Reshaping a minibinder for pyridoxamine 5'-phosphate oxidase

The target is pyridoxamine 5'-phosphate oxidase from Chitinophagaceae, possibly a single domain of the full protein. The site combines one face of a helix, the long loop that follows it and parts of nearby strands.

Target sequence: MLGSLTVSQIDDFLQRHSFGRIGYQINGRIYIIPVTYLFDGTSIIAHSREGEKIRALRNQQEVCFQVDEIMDQRNWLSVLVWGLYEEITDPQQRYYALDRLIRKIYKLDVHQAAEKPMELDVQPDQLLAEGAMNIVYRIRVLEKSGRFQRYEPKPS

The starting design, a helical minibinder of 92 residues: MKTPEEIVQEAVEAIREVLKELGIPASLLGEEQIEKLREAFKKYEEVLREQYEKNPPRLFALFLVMEATHENPNDKNLLEIFNILFDVVSSQ

In silico complex, binder last:
């Protein structure tokens, strides 16, 4: 059976997984690279070192993101996300994103998920200095689709 | 088996090493922050002891500071230490 996932099934699928692929382009050439991520219900949260990918995403924020679950060529699920790259630079928002991402990757579920912090009135010279080596970012989901194939052979 | 004080002290030394390497004042990790690390370790001891045994000192320090920051969301020093440790550990 070939089919499409409902929105609820897409969201559940994205939440169950932590590894996908980001697609971006530079001057018409397409790149696809692996990314560890967290889906927070509206965005794909990830981090990266500065480099060619980040420079490209700063120049053109339109991006696709893909996650799959492949048992074999006739039994699989695939989710495709289209969205916009956005960096998370506020230290508290960065902490909130990383806290959730780290807990998922290292399976550190010792308490309820942290509530999203309110934006605080913080003076700039009390924050982490500009120039952190790692970029924390989100892909703000604008469109998403999911497809699947499921094949169950008959006994005879 | 190491005591909680010994484990927390290893994390403190790992943080101090990172701050020194980056030229960041040691005062960022003051006695107030260290006490918060002790309290966080005590509160989540079972899980954090497991992480201490499985991970290098800097990664363990990241997890401990993460729990302390969770318990003390308004401590700007812990927040800064967390972000510094994450950058160092993830650049390895």
């Amino acid at each position: 059976m070939l089919g499409s996932l409902t929105v609820s099934q897409i969201d559940d699928f994205l939440q169950r997984h932590s590894f996908g692929r980001i697609g971006y382009q530079i001057n018409g050439r397409i790149y696809i690279i692996p990314v560890t991520y967290l889906f927070d219900g509206t965005s794909i949260i990830a981090h990266s070192r500065e480099g060619e990918k980040i420079r490209a995403l700063r120049n053109q924020q339109e991006v696709c993101f893909q996650v799959d679950e492949i048992m074999d060529q006739r039994n699989w699920l695939s989710v495709l996300v289209w969205g916009l790259y956005e960096e998370i630079t506020d230290p508290q928002q960065r902490y909130y994103a990383l806290d959730r991402l780290i807990r998922k990757i290292y399976k550190l579920d010792v308490h309820q998920a942290a509530e999203k912090p309110m934006e605080l009135d913080v003076q700039p010279d009390q924050l982490l200095a500009e120039g952190a080596m790692n970029i924390v970012y989100r892909i703000r989901v604008l469109e998403k689709s999911g497809r699947f194939q499921r094949y169950e052979p008959k006994p005879s | 088996m190491k005591t909680p004080e010994e484990i927390v002290q290893e994390a403190v030394e790992a943080i101090r090493e990172v701050l020194k390497e980056l030229g960041i004042p040691a005062s960022l990790l003051g006695e107030e922050q260290i006490e918060k690390l002790r309290e966080a370790f005590k509160k989540y001891e079972e899980v954090l002891r497991e992480q201490y045994e499985k991970n290098p000192p800097r990664l363990f320090a990241l997890f401990l500071v993460m729990e302390a920051t969770h318990e003390n969301p308004n401590d700007k020093n812990l927040l800064e230490i967390f972000n510094i440790l994450f950058d160092v550990v993830s650049s390895q």

At the outset, the binder's third and fourth helices make most of the contact, meeting target Y95, L98, I102 and Y106 along with the charged R94 and R103. Every structure here comes from a model, and every effect on binding is predicted rather than measured. In each round, a script makes substitutions in the best design so far, called the parent sequence, and they are kept only if the prediction improves.

Does E67→W/N83→E hurt predicted binding? Yes, it does. On the third helix, E67 forms a salt bridge with target R103 and a hydrogen bond with H111, and tryptophan trades both for contact with target Q112. On the fourth, E83 turns a hydrogen bond with target R94 into a salt bridge, which apparently cannot make up for the losses.

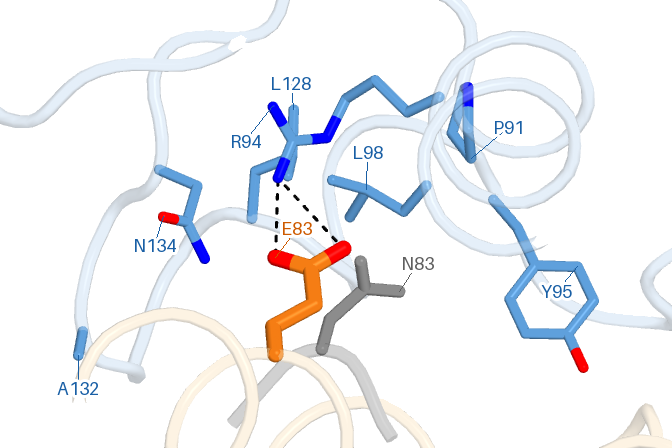
N83→E, with the old side chain in gray, the new one in orange and target residues including R94, Y95 and L128 in blue. Dashes in these pictures mark polar contacts in a single prediction; the text counts only contacts that most of the models share.

Can you say whether P73→L/F82→R raises binding? It doesn't; predicted binding falls sharply. The variant cannot be placed reliably, so only the old contacts offer clues. P73, in a loop, just grazes the target, while F82 on the fourth helix rests against target Y95, L98 and I102. Forcing a charge into that hydrophobic patch is the likelier problem.

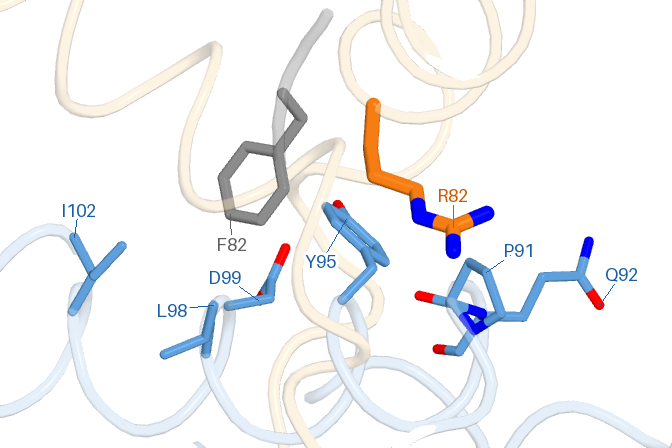
F82→R laid onto the parent's pose, near target Y95, L98 and I102.

Does the E53→G/N83→F variant bind less or more avidly than the parent sequence? More avidly, the model predicts. Position 53, on the second helix, makes no lasting contact either way. F83 gives up the hydrogen bond to target R94 and lies against R94, Y95 and L98, suggesting that covering this surface is worth more than the polar bond. Both substitutions join the parent sequence.

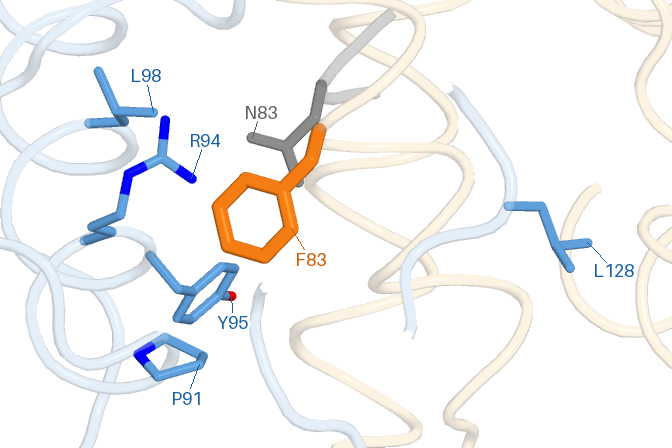
N83→F beside target R94, Y95 and L98.

Does L28→V/E80→A hurt binding? No, predicted binding is essentially unchanged. Loop position 28 stays clear of the target. On the fourth helix, alanine loses most of E80's contact with target L127 and L128, so that contact seems to contribute little.

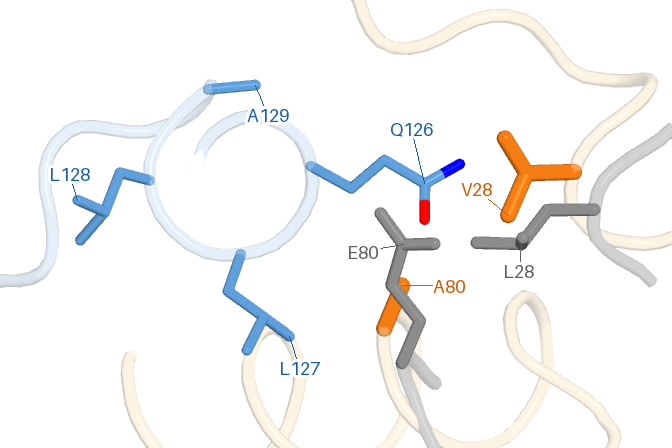
E80→A and L28→V, shown with target Q126, L127, L128 and A129.

Does L59→Y/F63→M/F83→W/S90→L raise binding? No, it is predicted to lower it greatly. On the third helix, Y59 still meets target Y106, but M63 loses target I102. W83 leaves the target helix for P124 and L127, and near the binder's end L90 swaps a hydrogen bond to target N134 for contact with I102 and Y106. Losing two well-seated phenylalanines is a plausible cause, though no single change is isolated.

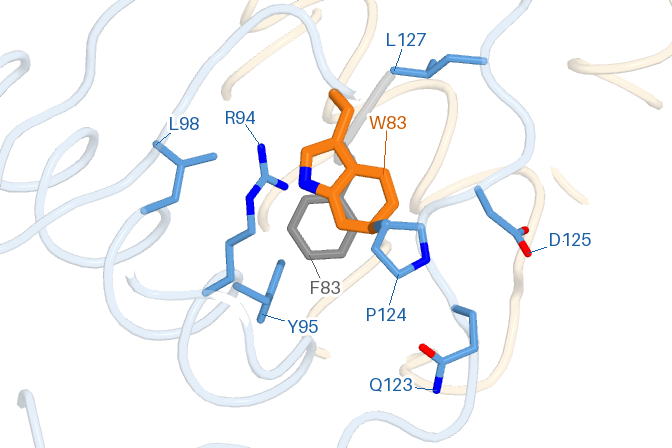
F83→W with target R94, Y95, L98, P124 and L127.

Would T69→E/E80→S bind less or more avidly than the parent sequence? Less avidly, by prediction. Position 69 on the third helix touches target Y95 before and after, while S80 only brushes the target loop. Since shortening E80 to alanine is tolerated, suspicion falls on the new charge beside Y95, but the contacts don't settle it.

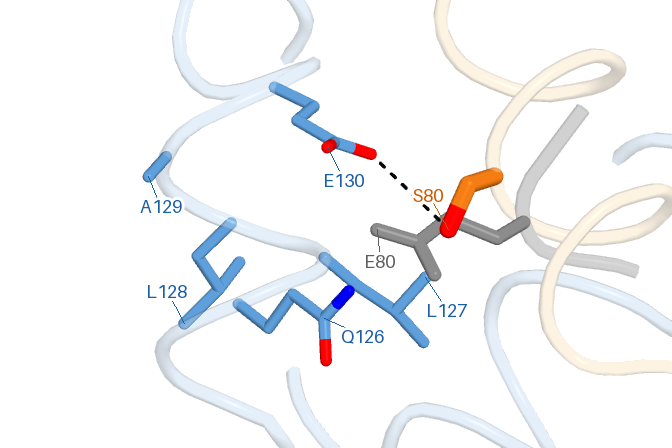
E80→S near target L127, L128 and E130.

Does E67→Y/D87→M hurt binding? Yes, modelled binding weakens. Y67 still touches target R103, but without the salt bridge or the hydrogen bond to H111. At the end of the fourth helix, M87 replaces aspartate's hydrogen bonds to target N134 with contact on A132. Either loss of polar pairing could be responsible.

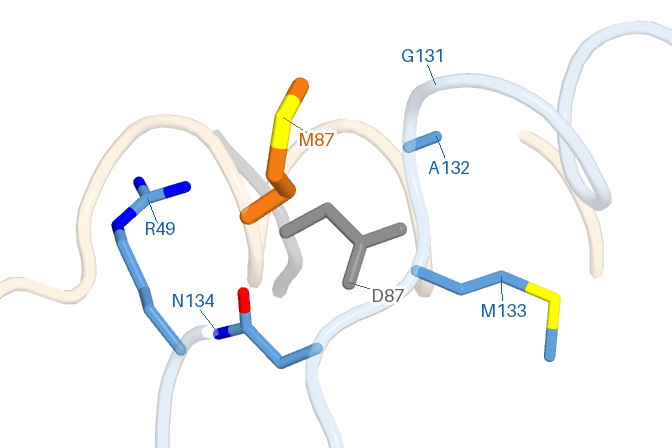
D87→M beside target A132, M133 and N134.

Can you say whether T69→I/F86→M raises binding? It doesn't; the prediction is flat. I69 keeps target Y95 and adds M118. On the fourth helix, M86 loses the ring's contact with target H47 but holds L98 and I102, and its backbone forms a hydrogen bond with N134. Both changes may be neutral, or a gain may cancel a loss.

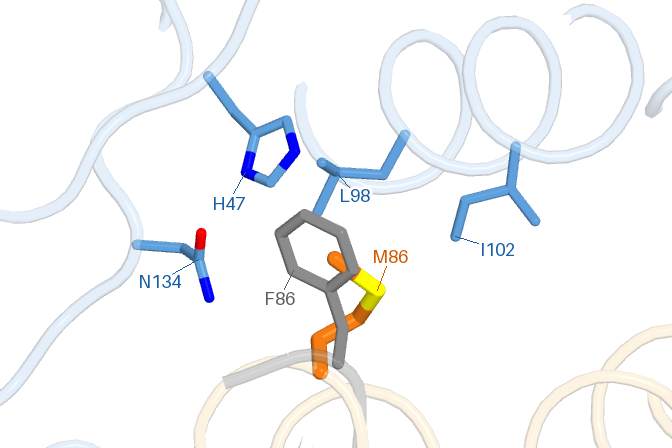
F86→M among target H47, L98, I102 and N134.

Is V47→F/K54→E/E80→K/F83→N a less or more avid binder than the parent sequence? Far less avid, according to the model. On the second helix, F47 adds target L108 to its contact with V110, and position 54 stays out of the interface. K80 still reaches target L127. N83 regains its hydrogen bond to target R94 but abandons Y95 and L98, which supports the case for phenylalanine here.

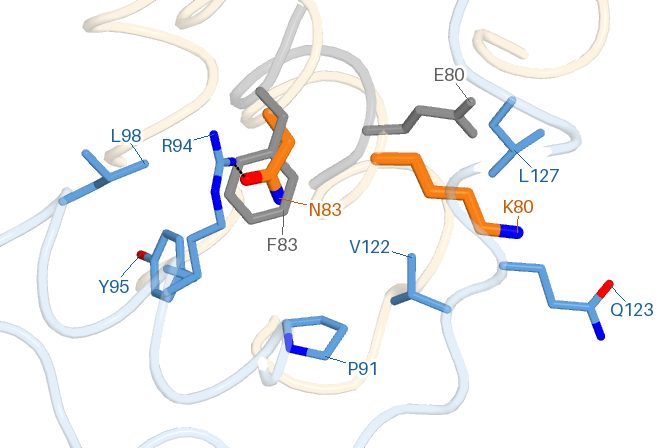
F83→N and E80→K with target R94, Y95, L98 and L127.

Does F63→Q/L79→I hurt binding? Yes, it is expected to. F63 spans target I102, Y106 and L108, whereas glutamine reaches only L108. On the fourth helix, I79 keeps target L120 but loses Y95. Both changes thin the hydrophobic contact, which probably explains the decline.

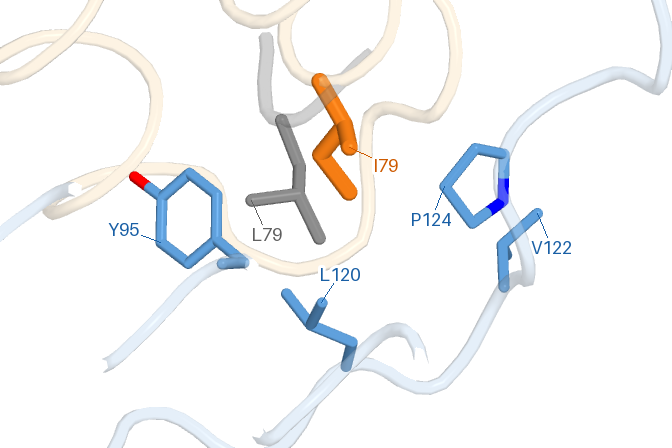
L79→I near target Y95 and L120.

Does V47→K/T69→I raise predicted binding? It does, and both substitutions enter the parent sequence. The contacts don't show why: position 47 still meets target V110, and position 69 still meets target Y95. Isoleucine may suit the aromatic ring better than polar threonine, but its earlier pairing with M86 gives no net gain, so lysine may matter too.

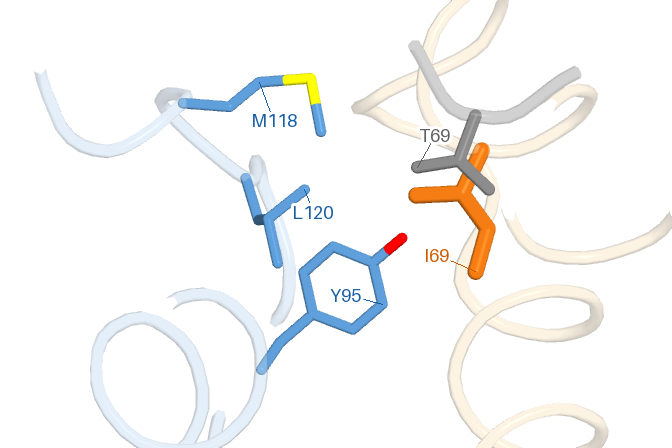
T69→I with target Y95, M118 and L120.

Does E80→I/F86→L bind less or more avidly than this new parent sequence? Less avidly, in the model. I80 lets go of target L128. Where F86 touches target H47, L98, I102 and N134, leucine retains only L98. It may lack the reach of phenylalanine or methionine, both of which extend to I102.

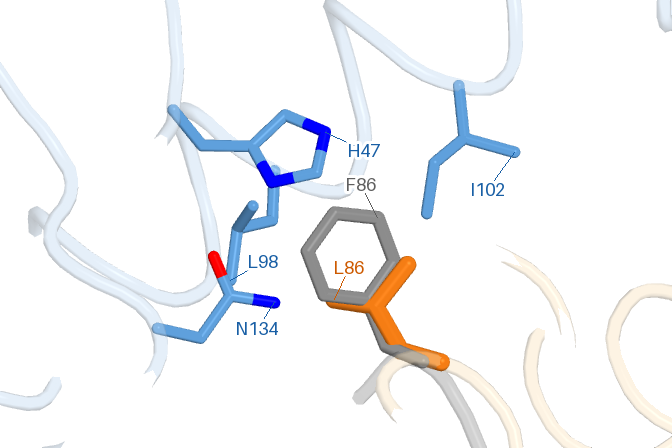
F86→L among target H47, L98, I102 and N134.

Does K20→E/Q51→L hurt binding? No, computed binding stays about the same. Position 20 on the first helix makes no lasting contact with either charge. On the second helix, leucine meets target L108 just as glutamine does, so extra hydrophobicity there seems to buy little.

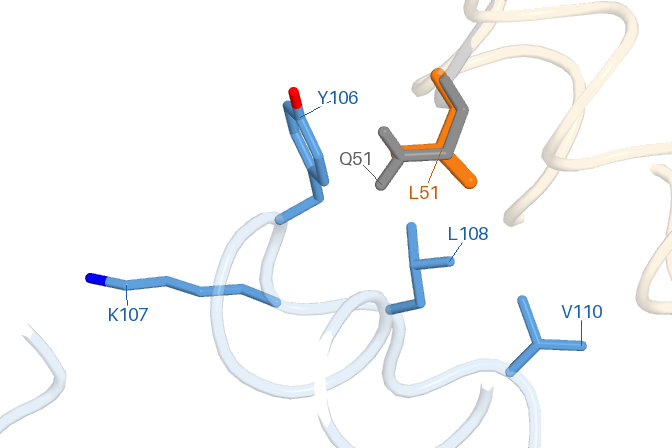
Q51→L near target Y106, L108 and V110.

Can you say whether E67→L/E80→R/I84→V/F86→L raises binding? It doesn't; the prediction drops steeply. R80 gains a salt bridge with target D125, but L67 forfeits the polar bonds to target R103 and H111. On the fourth helix, V84 loses a faint touch on target A129, and L86 again misses H47 and I102. The losses at 67 and 86 echo earlier rounds and are the likeliest causes.

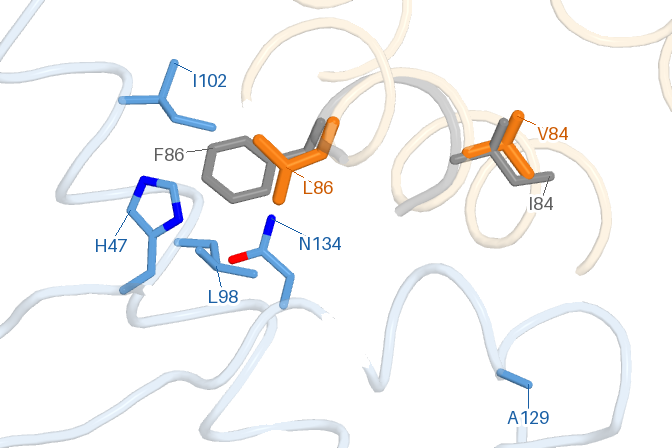
F86→L and I84→V with target H47, L98, I102 and A129.

Would H70→F/K76→S bind less or more avidly than the parent sequence? Much less avidly, the model predicts, and it finds no dependable placement for the variant. In the parent, H70 on the third helix sits against target H111, while K76 on the fourth only skims target V122 and Q126. Histidine's smaller, polar ring may be needed, though that remains a guess.

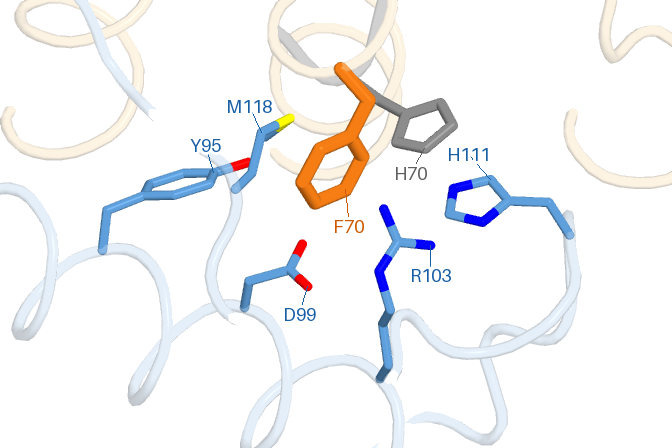
H70→F laid onto the parent's pose, near target Y95, D99, R103 and H111.

Does K76→M/E80→Q/F82→Y/F83→W hurt binding? Yes, predicted binding falls. M76 gains contact with the target loop as Q80 loosens its own, and both enlarged rings keep their partners on the target helix. The contacts offer no clear explanation, although bulkier, more polar rings may fit less comfortably around target Y95 and L98.

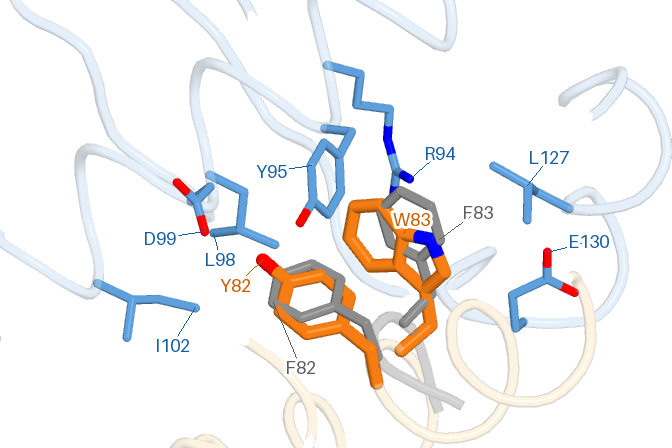
F83→W and F82→Y with target R94, Y95, L98, I102 and E130.

Does L28→N/Y44→F/M66→I/S91→M raise binding? No, modelled binding is far weaker. N28 stays off the target, and M91, near the binder's end, settles against target R49 and A132. However, F44 on the second helix loses target H111, and I66 on the third touches only target I102, where methionine also spans D99 and R103. A short, branched side chain may be a poor replacement for that flexible reach.

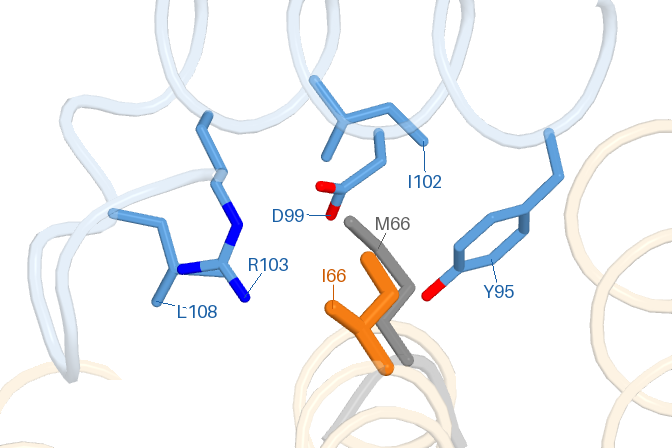
M66→I beside target D99, I102 and R103.

Does A26→S/F41→Y/E80→A/D87→F bind less or more avidly than the parent sequence? More avidly, by prediction, and all four substitutions are kept. Positions 26 and 41 make no lasting target contact, and A80 releases target L128. F87 preserves its backbone hydrogen bond to target R49 while resting against R49, L128 and A132. The binder also shifts: it loses contact with target V110, brings its I24 and L28 onto target L127, and bonds its N74 to the backbone of target E119. The new ring is a plausible driver, but its effect cannot be separated from the rest.

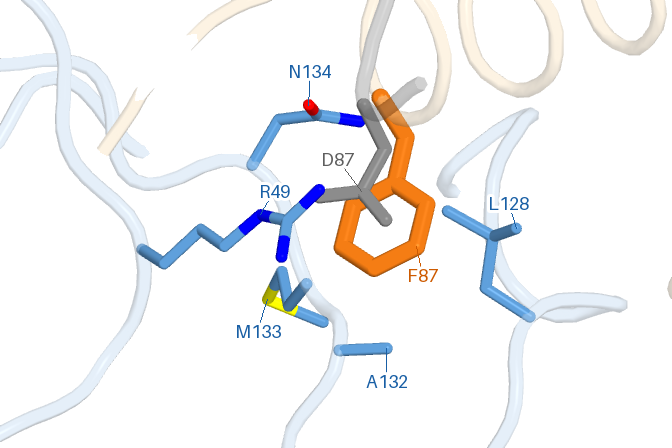
D87→F beside target R49, L128 and A132.

That variant is the best overall, with a confidently modelled interface and far better predicted binding than the start. It carries A26→S/F41→Y/V47→K/E53→G/T69→I/E80→A/N83→F/D87→F.

Final sequence: MKTPEEIVQEAVEAIREVLKELGIPSSLLGEEQIEKLREAYKKYEEKLREQYGKNPPRLFALFLVMEAIHENPNDKNLLAIFFILFFVVSSQ

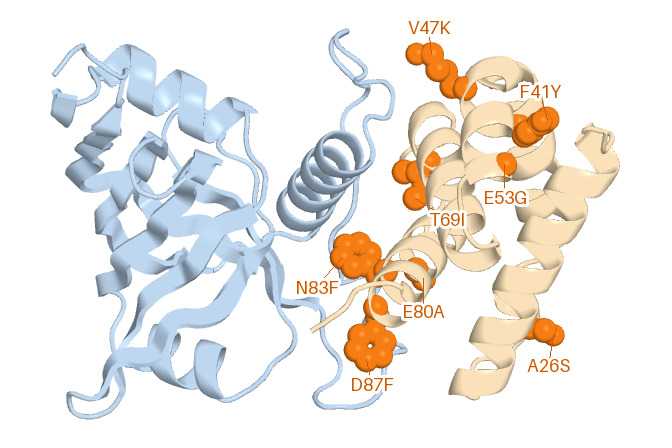
The final complex, with the target in pale blue, the binder in pale orange and side chains that differ from the start as orange spheres.

For this target, the predictions favor broad hydrophobic coverage of Y95, L98, I102 and Y106 and the surface beside them. Binder phenylalanines at 63, 82, 83, 86 and 87 supply much of it, supported by a flexible methionine at 66 and aliphatic side chains at 69 and 79. Methionine appears tolerable at 86. The predictions also favor keeping a polar patch, with binder E67 paired to target R103 and H111, and binder H70 alongside. Binder positions 20 and 51 look permissive, and alanine suffices at 80.

The changes to avoid, each seen only in combination with others, are a charge at binder position 69 or 82, a polar residue or tryptophan at 83, leucine at 86, isoleucine at 66, phenylalanine at 70, and loss of the ring at 63 or the acid at 67. In these models, a new salt bridge or an extra contact at the rim does not rescue a design that gives up those central interactions.